The target is a peptidylprolyl isomerase from Solanum, or possibly one domain of it. The site is a largely aromatic strand surface bordered by loops and a helix, and the binder is a 120-residue nanobody. All structures and outcomes here come from computation, with nothing measured at the bench.

Target sequence: MSVMINNSILWVWNLNSVTEDEDIYTIFSRFEIVIFAQIIRDLETWDSHCYGFIEFEDNEACELAYFNMYNAIIDDRRIHVSFSHETILNIQQDNNQHE

Starting nanobody: EVQLVESGGGLVQAGGSLRLSCAASGFTISKSVTTWYRQAPGKEREWVAAIFGDGDTPYADSVKGRFTISRDNSKNTVYLQMNSLKPEDTAVYYCNVLVFTTLRDYLDYWGQGTQVTVSS

Predicted complex (target, then binder):
């Protein structure tokens, strides 16, 4: 039986390349308690991939953030938000074969 | 060895279609986040579309309704179907794959790119 475990993560797309992890942490903290915020970056050049994710305290916080930040503007860019998917986290947690 | 190979680019007239492929070897693409990016000369790299392991597919507003991202797990390949192409879609298209090793740690891999040129 599959259960959705990580409804508390929100993905943010179409970020400006100048937006920093601290910026999205601060902006989204206006709505609910943010546990972690990370922008995905090229690990060799450190250039922003222009998307990232925010982990909230719980599912309700994540849902409120989704609706409050839908089509919002950050650093002159209209962002796109989407909910996280359990499959990604389960695959990483269940199939950790790098060890 | 992890490798990503993009293919399917070319020259096409406005209004035309192309299908790009991102073929993966050395890992299972269905268990990762695959993102298509594009970069035109002198411009910043722009994300286009992504596909999550469970099949959710966010799109950039500039391509929504015209482009479709999909995955064929039996071929370990992600596709980008591009319809109603416009000259502003001209760019080198790259696929990128994120493989999370923990909730917060990841590795990323890039292909070498495939050129798409849309003439008016």
């Amino acid at each position: 039986m599959s259960v959705m475990i990580n409804n508390s993560i929100l993905w943010v797309w179409n970020l400006n390349s100048v937006t920093e992890d601290e910026d999205i942490y601060t902006i989204f903290s206006r709505f609910e308690i943010v546990i972690f915020a990370q922008i995905i970056r090229d690990l060799e050049t450190w250039d922003s991939h222009c998307y990232g994710f925010i982990e909230f305290e719980d599912n309700e916080a994540c849902e409120l953030a989704y609706f409050n930040m839908y089509n919002a503007i950050i650093d002159d860019r209209r962002i796109h938000v989407s909910f996280s998917h359990e499959t990604i986290l389960n695959i990483q947690q269940d199939n950790n074969q790098h060890e | 060895e992890v490798q990503l190979v993009e293919s399917g680019g070319g020259l096409v007239q406005a209004g035309g279609s192309l299908r790009l492929s991102c073929a993966a070897s050395g890992f299972t693409i269905s268990k990762s986040v695959t993102t298509w990016y594009r970069q035109a000369p002198g411009k910043e790299r722009e994300w286009v579309a992504a596909i999550f392991g469970d099949g959710d597919t966010p799109y950039a507003d500039s391509v929504k309704g015209r482009f479709t991202i999909s995955r064929d797990n039996s071929k370990n390949t992600v596709y980008l179907q591009m319809n109603s192409l416009k000259p502003e879609d001209t760019a080198v298209y790259y696929c990128n794959v994120l493989v999370f090793t923990t909730l917060r740690d990841y590795l990323d891999y890039w292909g070498q790119g495939t050129q798409v040129t849309v003439s008016s």

Numbering runs sequentially along each chain, with no antibody scheme. At the start, the nanobody's CDR2 lies against the target's Trp11 and Trp13, CDR3 reaches across the target's Phe53, Ile40 and Tyr51, and framework residues meet the target's His49. Each mutant is made from the working design, the best so far, and compared with it.

## Mutant 1: position 106

Glutamate in place of Tyr106, in CDR3, is predicted to be severely damaging. The tyrosine packs against the target's Ile40 and Leu43 and hydrogen bonds to the backbone of its Arg41. The mutant cannot be placed reliably on the target, but a charged side chain is presumably a poor cover for two aliphatic residues.

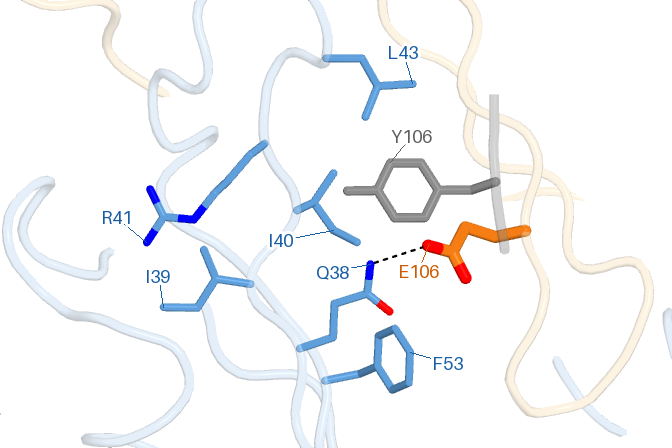
Glutamate in place of Tyr106 near the target's Ile40, Arg41 and Leu43, with the old side chain gray, the new one orange and target residues blue. Only one of the repeated predictions is pictured each time, with dashes for its possible hydrogen bonds; a bond that most other predictions lack is treated as absent in the text.

## Mutant 2: positions 101 and 106

With tyrosine in place of Thr101 and threonine in place of Tyr106, predicted binding is greatly reduced, and no trustworthy complex emerges. Thr101, also in CDR3, only grazes the target's Gln92. Losing the ring at 106 is the likelier cause, since threonine has much less reach, although the two mutations are not separated.

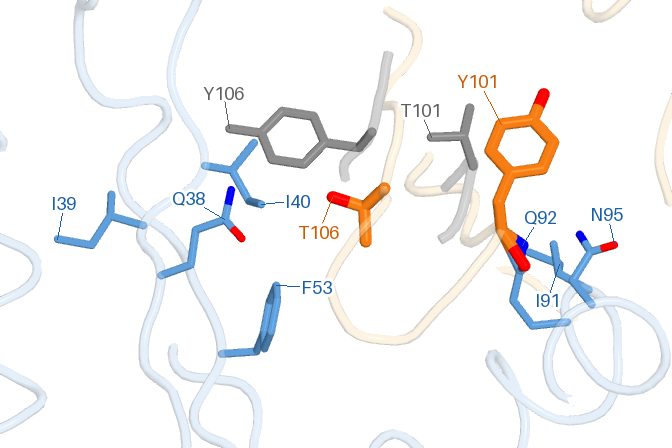
Threonine in place of Tyr106 and tyrosine in place of Thr101, with the target's Ile40, Phe53 and Gln92.

## Mutant 3: positions 54 and 108

Threonine in place of Asp54, together with asparagine in place of Asp108, is expected to reduce affinity. Asp54 in CDR2 just brushes the target's His85. Asp108 in CDR3 hydrogen bonds to the target's His49 but sits near the like charge of its Asp42. Neutralizing it looks attractive, yet this pair leaves the pose uncertain, and either mutation could be responsible.

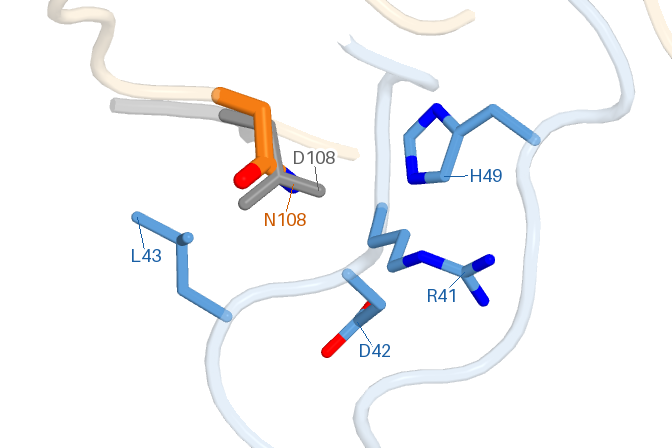
Asparagine in place of Asp108, beside the target's Asp42 and His49.

## Mutant 4: positions 103 and 108

A mutant with glutamine in place of Leu103 and glycine in place of Asp108 is inferior by the score, with no dependable pose. Leu103 in CDR3 lies at the fringe of the target's Ile9, Phe53, Glu55 and Leu89. Glycine cannot make the side-chain bond to the target's His49 and may loosen the loop. Both mutants lacking Asp108 lose ground, but each carries a second change.

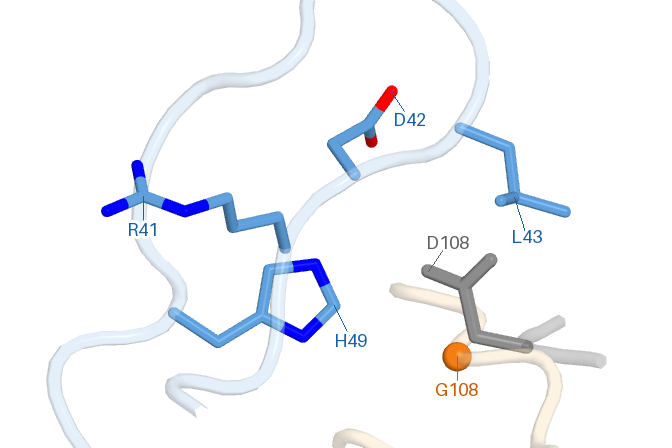
Glycine in place of Asp108, with the target's Asp42, Leu43 and His49.

## Mutant 5: position 54

Glutamate in place of Asp54 is predicted to be advantageous, and it enters the working design. The side chain keeps its charge, gains a methylene and still only skims the target's His85. The backbone of the binder's Gly55 now hydrogen bonds to that histidine, so the benefit may come from a small adjustment of CDR2.

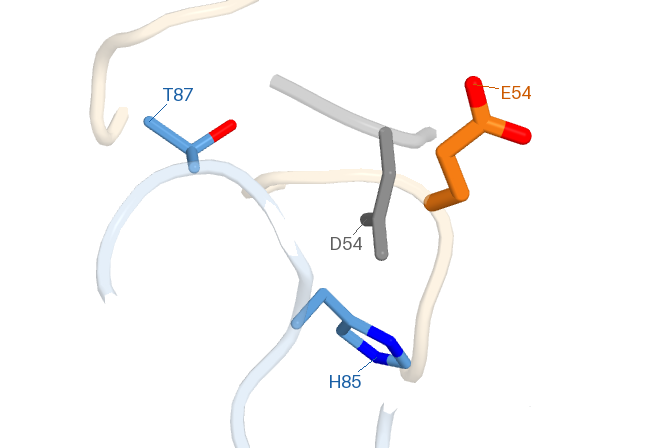
Glutamate in place of Asp54, near the target's His85 and Thr87.

## Mutant 6: position 33

Predicted binding improves with isoleucine in place of Val33, in CDR1, and this mutation is also kept. Valine packs on the target's Trp13 and Tyr51, and isoleucine holds both while reaching its Trp11 and Ile88. The extra carbon probably fills hydrophobic space between them. The gain comes even though the binder's Gly55 loses its new hydrogen bond.

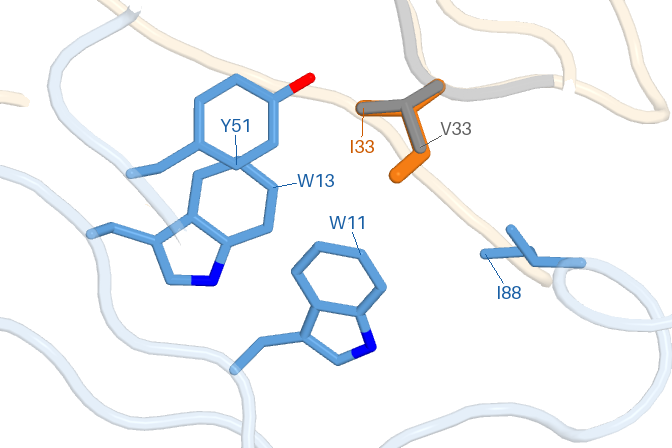
Isoleucine in place of Val33, among the target's Trp11, Trp13, Tyr51 and Ile88.

## Mutant 7: position 100

Tyrosine in place of Phe100, in CDR3, is expected to reduce affinity. Phenylalanine rests on the target's Trp11, Phe53 and Ile88. Tyrosine keeps Ile88 but trades the two aromatics for packing and a hydrogen bond with the target's Gln38. The binder's Ile33 also loses the target's Trp13, and its Arg104 loses a salt bridge to the target's Glu55. The hydroxyl seems to draw the ring out of a nonpolar seat.

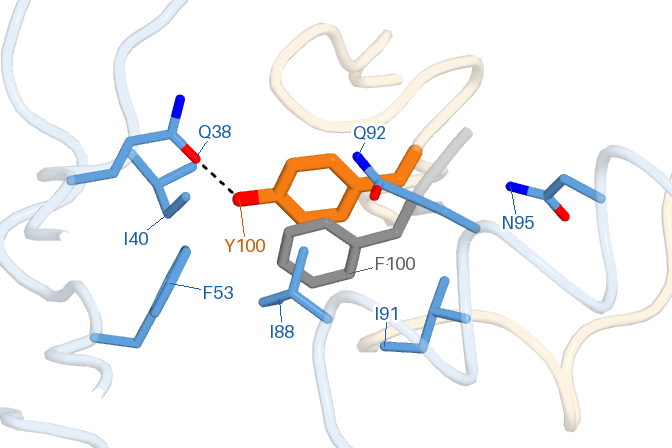
Tyrosine in place of Phe100, with the target's Gln38, Phe53 and Ile88.

## Mutant 8: position 106

Aspartate in place of Tyr106 sharply reduces predicted binding and leaves no credible pose. Like glutamate and threonine, it lacks a broad ring to lay over the target's Ile40 and Leu43. The neighboring Arg41 of the target might seem to invite an acid, but the tyrosine's bond is to its backbone.

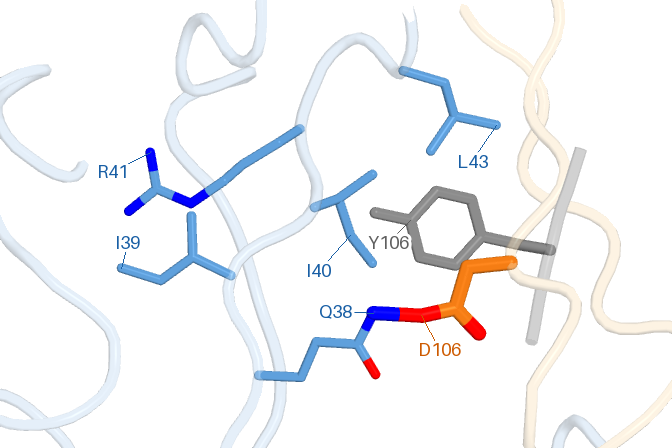
Aspartate in place of Tyr106, near the target's Ile40, Arg41 and Leu43.

## Mutant 9: positions 52 and 98

Combining asparagine in place of Phe52 with phenylalanine in place of Leu98 is predicted to be highly damaging. Phe52 in CDR2 covers the target's Trp11, Trp13, Ser82 and Ile88, while Leu98 in CDR3 meets its Ile40 and Tyr51. One mutation makes a packing residue polar and the other adds bulk. The resulting complex is too uncertain to show which matters.

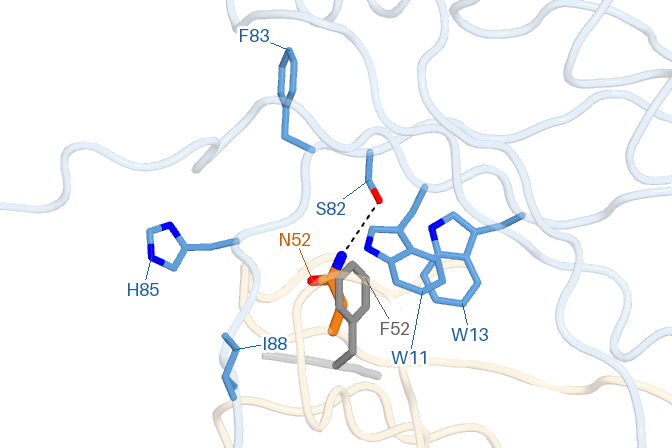
Asparagine in place of Phe52, with the target's Trp11, Trp13, Ser82 and Ile88.

## Mutant 10: position 96

Histidine in place of Asn96, at the base of CDR3, is inferior by the score. Asparagine hardly reaches the target's His49, whereas histidine packs against it and forms a hydrogen bond. The contacts look better, so they do not explain the loss.

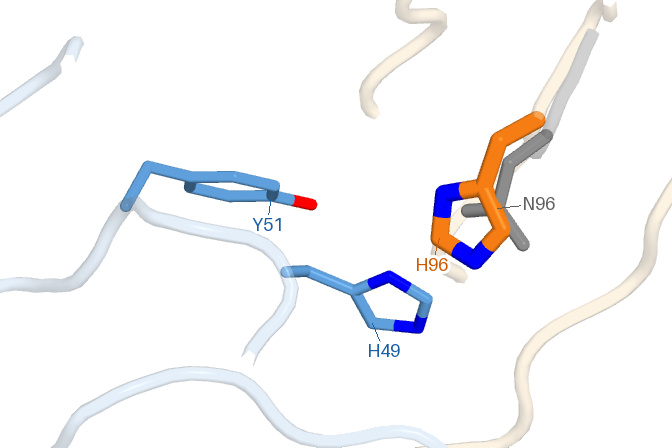
Histidine in place of Asn96, beside the target's His49 and Tyr51.

## Mutant 11: positions 98 and 101

Phenylalanine in place of Leu98, paired with valine in place of Thr101, is expected to reduce affinity greatly. Valine stays as marginal to the target's Gln92 as threonine, while phenylalanine keeps the target's Ile40 and loses its Tyr51. The binder's Arg104 loses a backbone bond to the target's Gln38, and its Tyr106 comes off Ile40. Both mutants carrying Phe98 fare badly, which suggests that the ring crowds CDR3, though it is never tested alone.

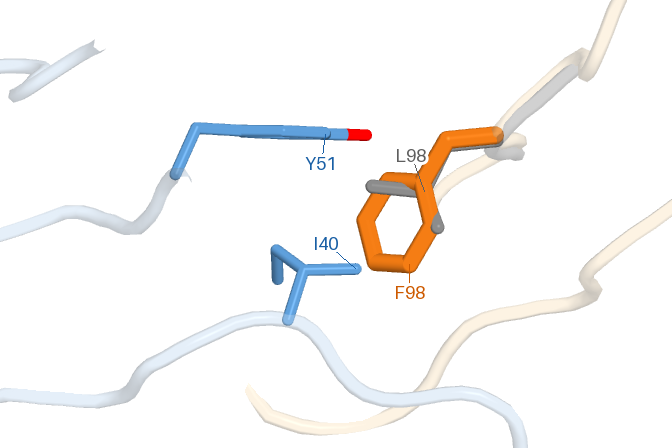
Phenylalanine in place of Leu98, next to the target's Ile40 and Tyr51.

## Mutant 12: position 52

Tyrosine in place of Phe52 is predicted to be tolerated, and with no clear gain it is not kept. The ring stays on the target's Trp11 and Trp13, gives up its Ile88, and hydrogen bonds to its Ser82 and the backbone of its Phe83. These bonds may only repay the lost packing and the cost of taking a hydroxyl out of water.

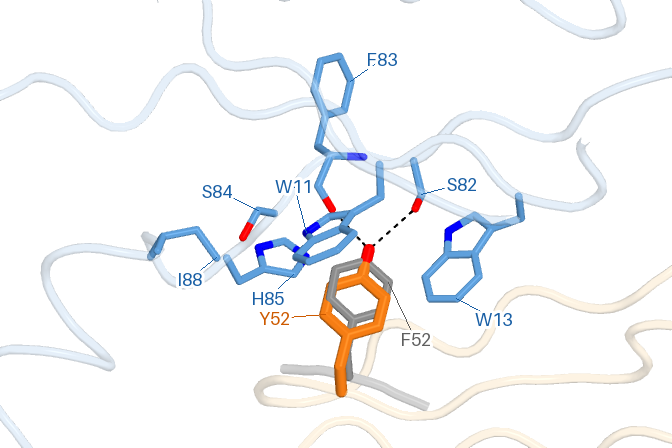
Tyrosine in place of Phe52, with the target's Trp11, Trp13, Ser82 and Phe83.

## Mutant 13: position 53

Predicted binding is essentially unchanged by glutamate in place of Gly53, so the working design keeps glycine. From a faint contact with the target's His85, this CDR2 position now packs along the target's Ser84, His85 and Glu86 and hydrogen bonds to all three. Meanwhile the binder's Phe100 loses the target's Ile88, which may offset those polar gains.

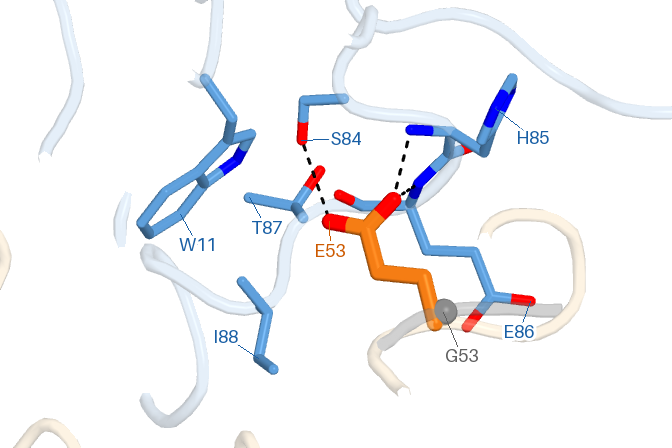
Glutamate in place of Gly53, along the target's Ser84, His85 and Glu86.

## Mutant 14: position 98

Valine in place of Leu98 is expected to enhance affinity and is carried forward. It retains the target's Ile40 and lets go of its Tyr51, and the binder's Phe100 now packs on Ile40 too. Phenylalanine at 98 also loses Tyr51, so that loss does not distinguish the two outcomes. More likely, the smaller side chain gives CDR3 room to settle.

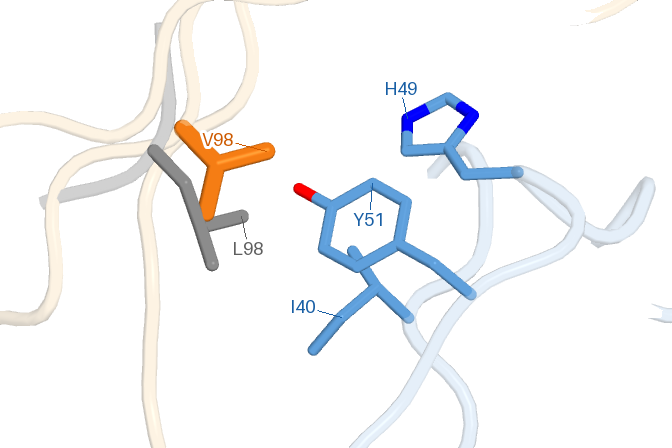
Valine in place of Leu98, with the target's Ile40, His49 and Tyr51.

## Mutant 15: position 52

With proline in place of Phe52, predicted binding is about the same, and phenylalanine stays. Packing on the target's Trp11, Trp13 and Ile88 disappears, and proline makes no lasting contact, although the binder's Asp108 gains a bond to the backbone of the target's Leu43. The contacts do not readily explain this tolerance. The ring appears dispensable here, adding to the suspicion that Phe98 harms mutant 9.

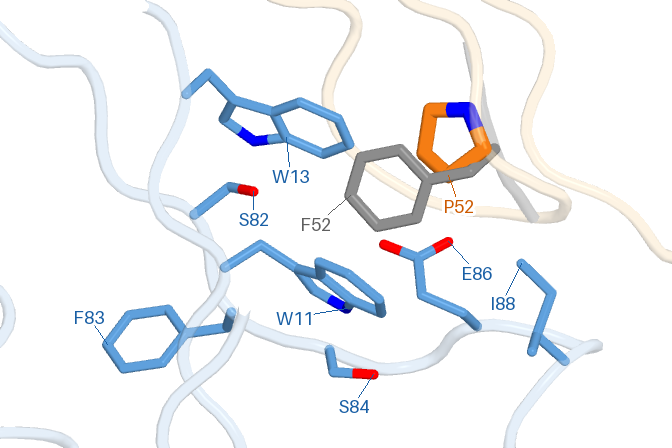
Proline in place of Phe52, near the target's Trp11, Trp13 and Ile88.

## Mutant 16: positions 58 and 104

Tryptophan in place of Pro58, along with tyrosine in place of Arg104, is predicted to be damaging. In CDR2, tryptophan extends proline's contact with the target's Trp13 to its His80 and Ser82. In CDR3, tyrosine preserves the contacts with the target's Phe36 and Gln38 and hydrogen bonds to its Glu55, but cannot offer that acid a positive charge. The binder's Glu54 also comes close to the target's Glu86. Electrostatics may outweigh the added packing, but neither mutation is isolated.

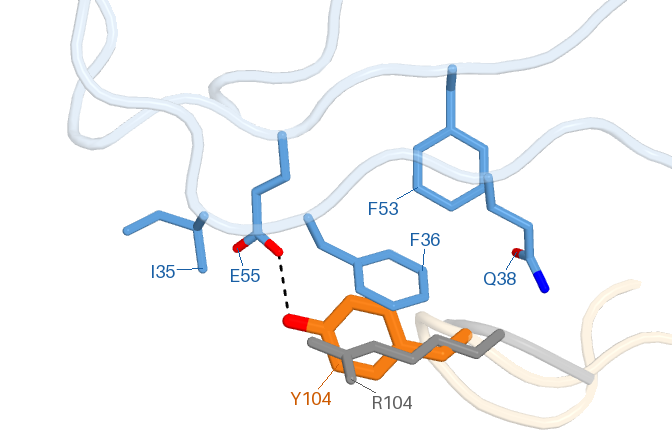
Tyrosine in place of Arg104, with the target's Phe36, Gln38 and Glu55.

## Mutant 17: positions 50 and 59

Serine in place of Ala50 with phenylalanine in place of Tyr59, both in CDR2, is superior by the score and becomes the working design. Serine packs on the target's Trp13 just as alanine does. Position 59 loses a backbone hydrogen bond to the target's His80 and has no persistent contact left. The binder's Tyr37 regains a bond to the target's His49, but that also happens in losing mutants, so the cause of the gain is unclear.

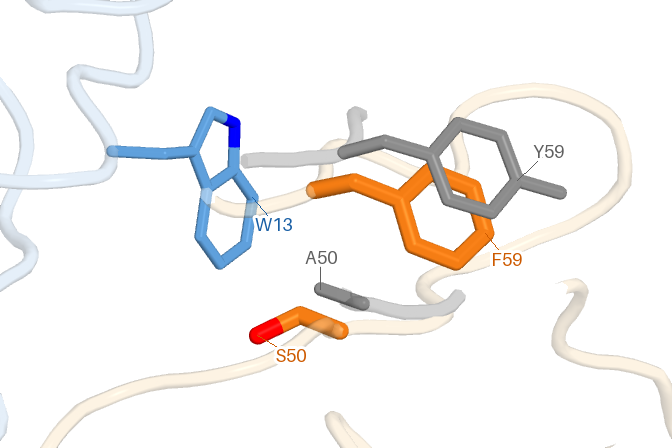
Serine in place of Ala50 and phenylalanine in place of Tyr59, with the target's Trp13.

## The resulting design

This last mutant is the best overall, carrying Ile33, Ser50, Glu54, Val98 and Phe59. Its modelled interface is confident, and its predicted binding is far better than that of the starting nanobody.

Final sequence: EVQLVESGGGLVQAGGSLRLSCAASGFTISKSITTWYRQAPGKEREWVASIFGEGDTPFADSVKGRFTISRDNSKNTVYLQMNSLKPEDTAVYYCNVVVFTTLRDYLDYWGQGTQVTVSS

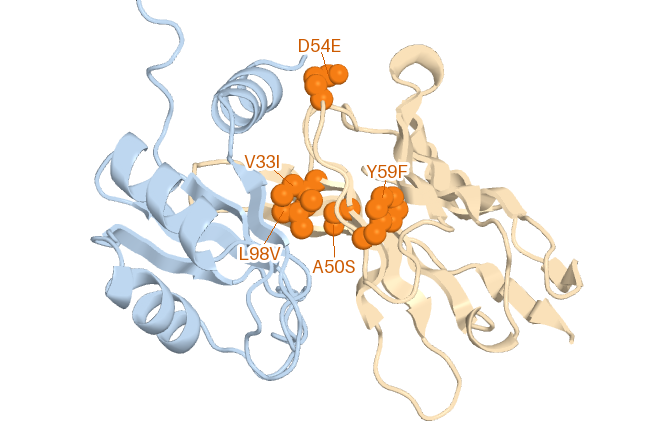
The final complex, with the target pale blue, the binder pale orange and side chains that differ from the start as orange spheres.

## What this target wants

The predictions favor close nonpolar packing on the strand surface. That means isoleucine at binder position 33 against the target's Trp11, Trp13 and Tyr51, a compact valine at 98 against its Ile40, and phenylalanine at 100 against its Trp11, Ile40 and Phe53. They strongly favor keeping Tyr106 over the target's Ile40 and Leu43.

Around this core, the best design keeps the binder's Arg104 paired with the target's Glu55 and its Asp108 bonded to the target's His49, though neither is tested alone. The binder's framework Tyr37 and Trp110 also hold His49, and its Trp47 covers the target's Trp13, but none of the three is varied. CDR2 is more forgiving: glutamate is preferred at 54, Ser50 and Phe59 help as a pair, and positions 52 and 53 accept quite different side chains.

The predictions argue against acids at 106, a hydroxyl on the ring at 100, histidine at 96 and, less certainly, threonine at 106 or a bulky ring at 98. New side-chain hydrogen bonds bring no predicted gain in these mutants, while small adjustments to hydrophobic fit do.